The binder covers a surface where a largely nonpolar helical patch meets loops bearing two arginines. The target is a PTS EIIB type-4 domain-containing protein from Holdemania.

Target sequence: MIKLLRVDDRLIHGAVAFSWTKQLSISLIILANDKIAKDDFQIMTLDIAKPRGTKLICANVVDSIEEIKKHLTDSVNVMIVTNNILDAANILEEVPEIKSLNLGGLRKKDDTVENLIGAIAVSRADIDICNGLVNKGYEVELRLIPDGKKTYFKDYKL

Starting minibinder, 84 residues: EEEEEEEEREFEIIFIRDVFEKFYEYFKKRGGKIEEFLKALLLVFKIFGFDKKLFKKLLKEFLKNNFGDEPELVEEVIKLLDKQ

Predicted complex (target, then binder):
């Protein structure tokens, strides 16, 4: 079952490893990223560092979507991680069973136009994507940890 | 909010220590050189975006506990981290 789709440019860190994976009983983490999927040393590094009791798949976005579809109805609890909003939106478009997007972390870049709570820096393109998702009925929420207060992107009125 | 930040910090400490142990075990088991292990830890720091001060503190503790006989190597790694 797909338990979380999270955008986090830190990928896997303490909150992911010890809060989200435990709370959601995650056994499979899918890192959907075209650049990481080509970098064997980075994949090995991430695989060594992965939370205990989980398996890690690093794949490009297209191949990640096919892997996600294998687990829509089985007992394998899946967390999906991207490092950007566009890739997450592409996954949501191709996997309509997923209804919620978690914005976990995005550091400031040259094209950042807004800083949201939880250290989430967004560009105009990011805002347009998230507004489009909200208009289609998706939940777009911001939380650092699972027990944290849910903040909704729509409430920023951007 | 202060409770959530403290809880996150506790998770980060546990995760950083766990990563150090995993990488140490991996390189030790494979007969890898200490330098390769330490360079992999610098990559981990960059990939996961750890707080530099916390990572450095915990790395010093780990290195003293496992490589206390190589103080020059420990100092060299800290210098590389400071450049990050």
């Amino acid at each position: 079952m797909i338990k979380l789709l999270r955008v986090d440019d830190r990928l896997i860190h303490g909150a992911v490893a010890f809060s989200w994976t435990k709370q959601l009983s995650i056994s499979l983490i899918i890192l959907a990223n075209d650049k990481i999927a080509k970098d064997d040393f980075q994949i090995m590094t991430l695989d060594i560092a992965k939370p205990r009791g989980t398996k890690l798949i690093c794949a490009n976005v297209v191949d990640s979507i096919e892997e996600i579809k294998k687990h829509l109805t089985d007992s394998v609890n899946v967390m999906i991680v991207t490092n950007n909003i566009l890739d997450a939106a592409n996954i949501l478009e191709e996997v309509p069973e997923i209804k919620s997007l978690n914005l976990g972390g995005l550091r400031k870049k040259d094209d950042t136009v807004e800083n949201l709570i939880g250290a989430i820096a967004v560009s105009r393109a990011d805002i347009d994507i998230c507004n489009g998702l909200v208009n289609k009925g998706y939940e777009v929420e911001l939380r650092l940890i699972p027990d944290g207060k849910k903040t909704y992107f729509k409430d920023y009125k951007l | 909010e202060e409770e959530e930040e403290e809880e996150e910090r506790e998770f980060e400490i546990i995760f950083i220590r766990d990563v150090f142990e995993k990488f140490y075990e991996y390189f030790k088991k494979r007969g890898g050189k200490i330098e390769e292990f330490l360079k992999a830890l610098l990559l981990v720091f960059k990939i996961f975006g750890f707080d530099k001060k916390l990572f450095k503190k915990l790395l010093k503790e780990f290195l003293k506990n496992n490589f206390g006989d190589e103080p020059e190597l420990v100092e060299e790694v800290i210098k590389l981290l400071d450049k990050q």

None of these binders has been made or tested; all structures and binding effects are predictions.

The first variant is F11E/F23I/F48L. On binder helix 1, F11 lies against target G14, F18 and S19, and F23 against target T45, I48 and A49. On helix 2, F48 touches target I12, L46 and A49, its backbone hydrogen-bonding to target R10. The predicted grip loosens greatly. E11 only grazes the target, I23 keeps just target I48, and L48 loses target R10 and A49. Lost nonpolar packing probably matters, though no single mutation can be blamed.

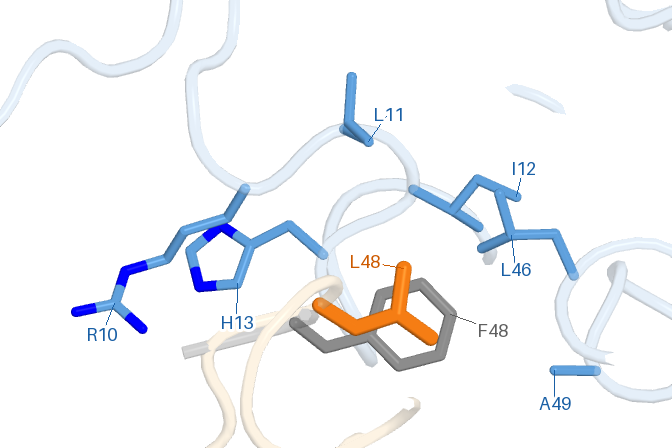
F48L beside target R10, I12 and L46, with the old side chain gray, the new one orange and target residues blue. Throughout, dashed lines are the polar contacts of just the one model drawn; the discussion ignores those that don't recur across predictions.

In E7L/D18E/F23I, binder E7 initially grazes target I145, D18 forms a salt bridge with target R52, and F23 covers the helical patch. Introducing these mutations is expected to lower binding sharply. No reliable pose emerges, so contacts cannot explain the loss.

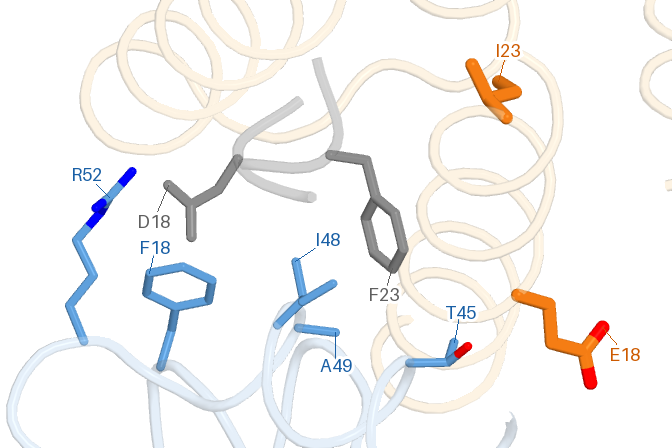
F23I and D18E overlaid on the earlier pose, near target I48 and R52.

E8T/D18S changes binder E8, which rests on target L144, and D18, the partner of target R52. The modelled interface is worse than that of the running best. T8 still reaches target L144 while S18 holds nothing steadily, suggesting that the missing salt bridge is responsible.

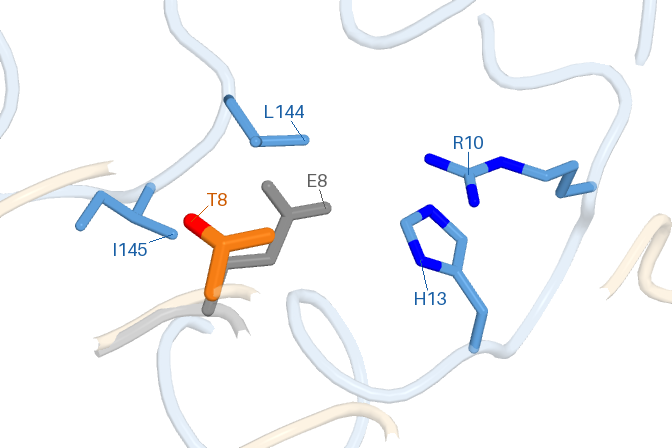
E8T near target R10 and L144.

I47D/F48W alters binder I47, which touches target Q42, and F48, which sits by target I12. The computed grip loosens. D47 merely brushes target Q42 and R107, and W48 gains target T45 but loses R10 and I12. Aspartate probably packs poorly here, and the larger ring may not fit beside the loop.

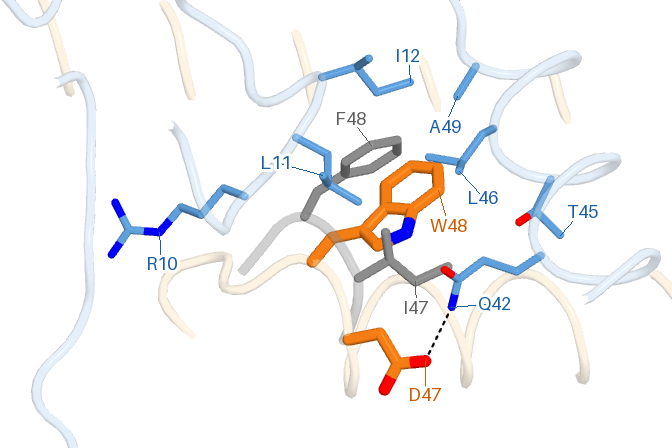
F48W and I47D with target I12, Q42 and T45.

F11V replaces the binder ring spanning target G14, F18 and S19. Introducing it is predicted to lower binding. V11 retains target G14 and F18 but misses S19, so a nonpolar side chain apparently needs reach as well.

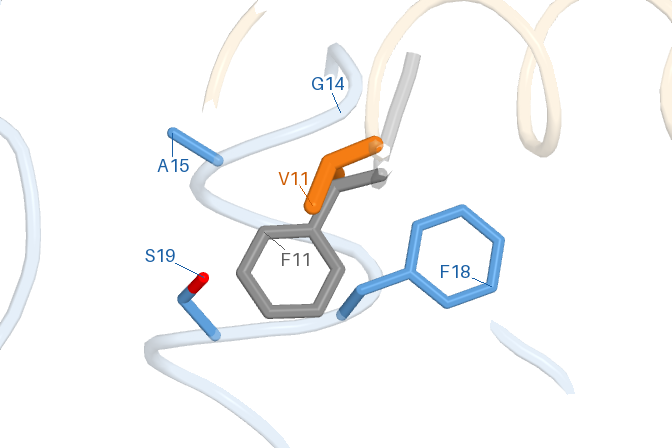
F11V beside target G14, F18 and S19.

F11S puts a small polar residue in place of that same ring. The predicted interface is worse than that of the running best. S11 touches only target G14, and binder E12 loses its hydrogen bond to that glycine's backbone. Serine seems too small to cover target F18.

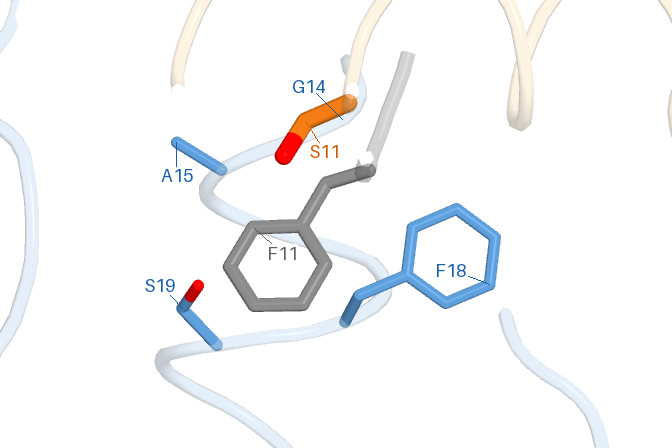
F11S near target G14 and F18.

E12I replaces the binder glutamate that pairs with target R10 and hydrogen-bonds to the target G14 backbone. The modelled grip loosens drastically, leaving no dependable pose. Isoleucine's side chain can make neither interaction, which is a plausible cause.

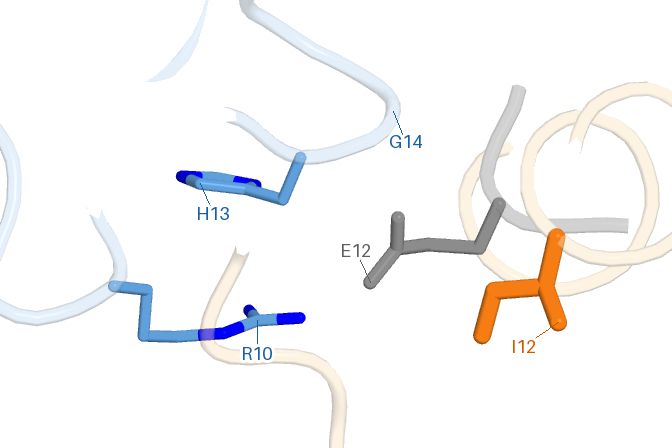
E12I overlaid on the earlier pose, near target R10, H13 and G14.

K22R/I47L changes both helices. Binder K22 lies along target I48 and R52 and hydrogen-bonds to the target K50 backbone, while binder I47 touches target Q42. Introducing the pair is predicted to raise binding, and it becomes the running best. R22 adds a hydrogen bond to the target I48 backbone, and L47 also reaches target L46. Binder F11 gains target A15 and I145, and E7 settles against that isoleucine. Arginine's extra donors and leucine's shape may both help, although R22 remains near the like-charged target R52.

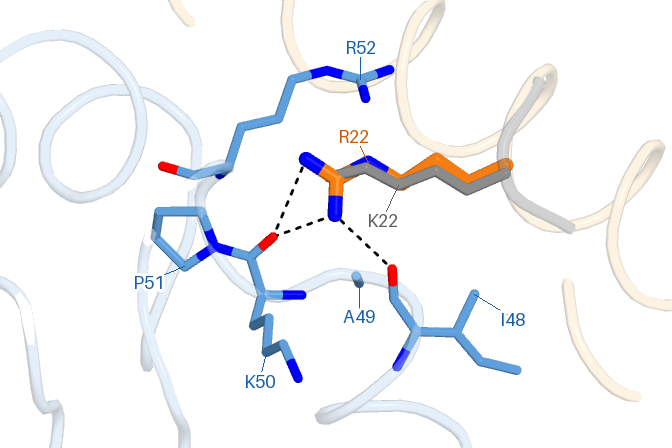
K22R beside target I48, K50 and R52.

E12D/F48L shortens binder E12, now bonded to target R10, H13 and G14, and F48, which contacts target R10, I12, H13, L46 and A49. The computed interface falls behind that of the running best. D12 loses the salt bridge, and L48 keeps only target I12 and H13. Both positions let go of target R10, which may explain the decline.

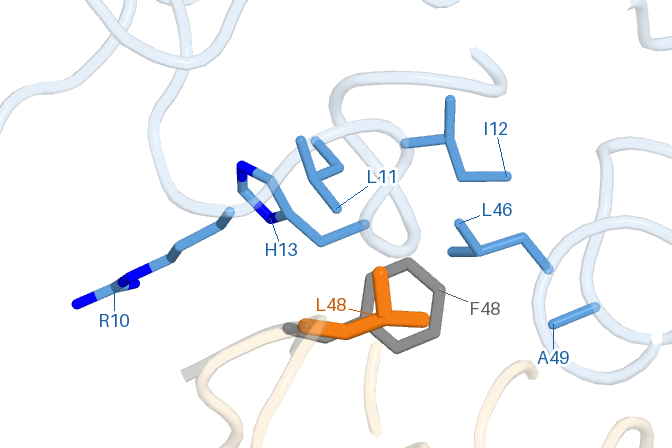
F48L with target R10, I12 and H13.

E7V/F23L/F48Y changes binder E7 at target I145, F23 at target T45 and I48, and F48 at target I12 and its neighbours. The predicted grip loosens severely. Without a credible pose, the cause remains unresolved.

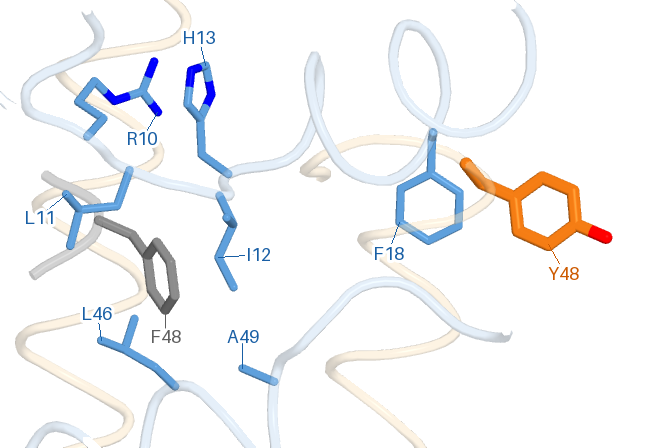
F48Y overlaid on the earlier pose, near target I12, L46 and A49.

F11S returns, with binder F11 now touching target G14, A15, F18, S19 and I145. Introducing it is expected to lower binding greatly. S11 only skims target A15, and binder E12 loses its salt bridge to target R10. The ring may help hold its neighbour in position.

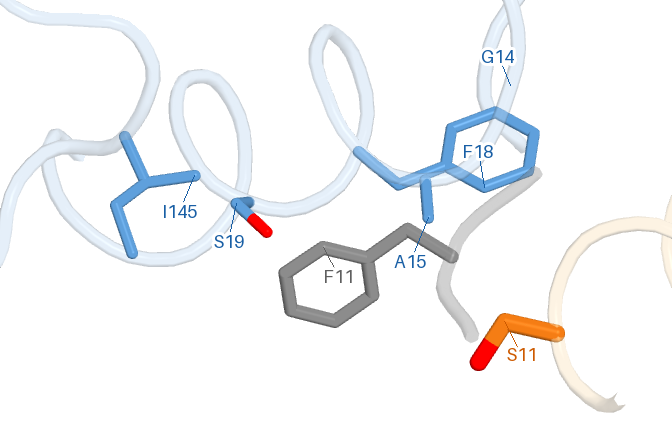
F11S among target A15, F18 and I145.

In F15Y/K46Y/F48I, binder F15 starts against target I12, H13, G14, A17 and F18, K46 has no stable contact, and F48 spans loop and helical patch. The modelled interface is poorer than that of the running best. Y15 touches target G14 and K50 and hydrogen-bonds to the target A49 backbone, while Y46 stays unengaged. Binder I48 trades the bond to target R10 for backbone bonds with target H13 and G14. The new bonds apparently do not repay the lost contacts.

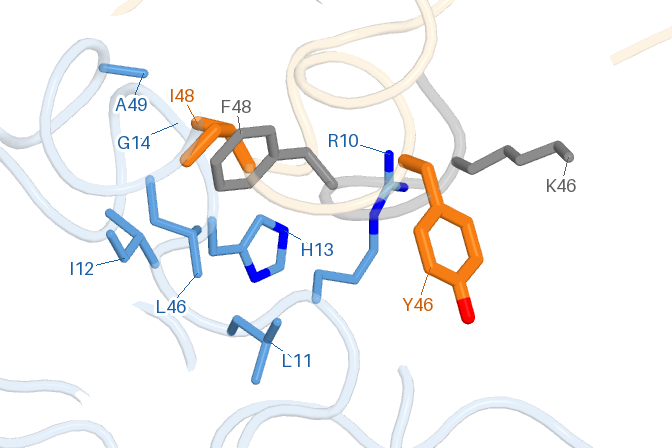
F48I and K46Y, with target I12, H13 and G14.

A40M/L43I/F48L reworks helix 2, where A40 grazes target F41 and T45, L43 touches those and target Q42, and F48 lies between target I12 and L46. The predicted grip tightens, and all three mutations carry forward. M40 rests fully against target F41 and T45, and I43 keeps the same partners. L48 touches target L11 and I12, retaining the backbone bond to target R10 that earlier F48L variants lose. Binder V19 and F23 regain target A49. Methionine plausibly fills spare space, but its contribution is not isolated.

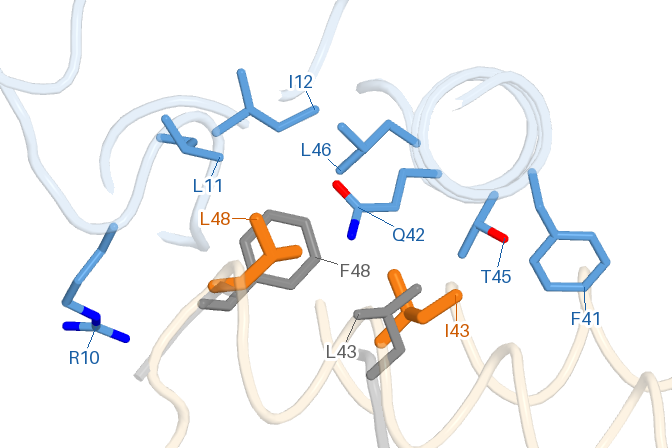
F48L and L43I with target L11, I12, F41 and T45.

E12D/Y26H changes binder E12, paired with target R10, and Y26, which lies on target M44 and I48. Introducing both is predicted to raise binding, giving a new running best. D12 keeps the salt bridge and adds a hydrogen bond to the target G14 backbone, while H26 retains only target I48. Since D12 loses that bridge in E12D/F48L, its fit probably depends on the surrounding residues.

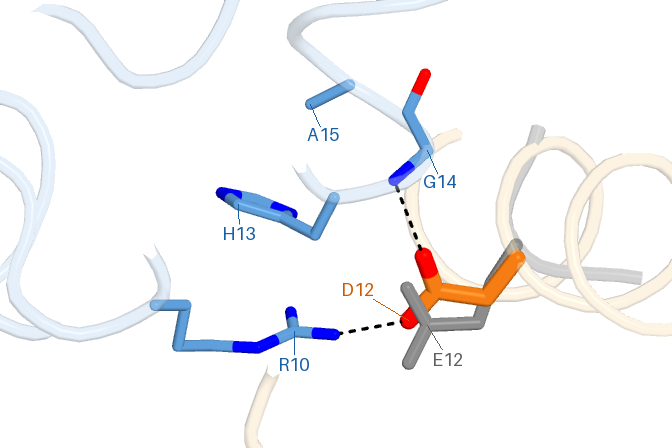
E12D beside target R10 and G14.

F67A trims a binder loop residue with no lasting target contact. The computed interface improves on the running best, and the mutation is kept. A67 makes no steady contact either, but binder F15 gains target I12 and M40 gains target M44. The effect may be indirect; contacts at the mutated position do not explain it.

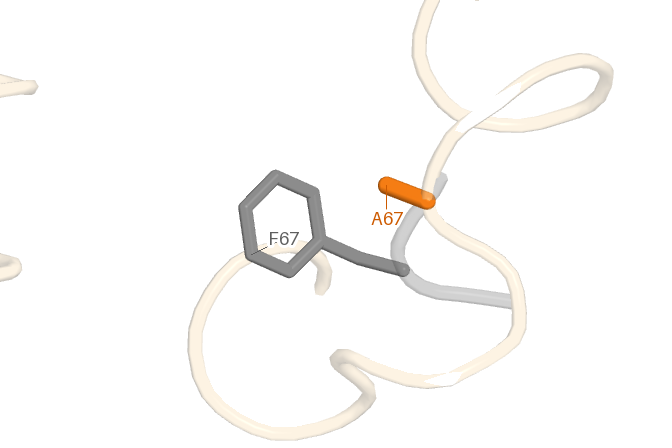
F67A, with no target residue close enough to be drawn.

The overall best carries E12D/K22R/Y26H/A40M/L43I/I47L/F48L/F67A. Its interface is confidently modelled, and it is predicted to bind far better than the start.

Final sequence: EEEEEEEEREFDIIFIRDVFERFYEHFKKRGGKIEEFLKMLLIVFKLLGFDKKLFKKLLKEFLKNNAGDEPELVEEVIKLLDKQ

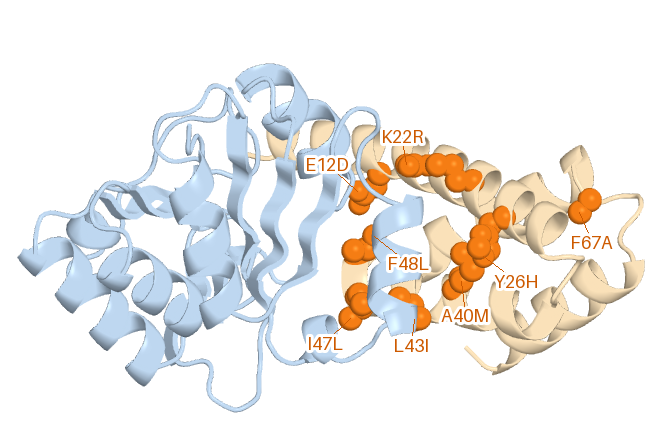
The final complex, with target pale blue, binder pale orange and mutated side chains as orange spheres.

The predictions favor phenylalanines at binder positions 11 and 15, covering target G14 and F18, and at 23, over target T45, I48 and A49. Only position 11 is tested alone among these. Around that core, they favor acids at binder positions 12 and 18 for target R10 and R52, and arginine at 22 for the target backbone from I48 to K50. On helix 2, the preferred combination is nonpolar M40, I43, L47 and L48, with the backbone bond to target R10 preserved. Away from the interface, alanine is favored over phenylalanine at binder position 67. The predictions argue against shrinking binder F11 or removing either acid and, less certainly because other mutations accompany them, against smaller residues at 23, aspartate at 47, tyrosine at 15, and tyrosine or tryptophan at 48.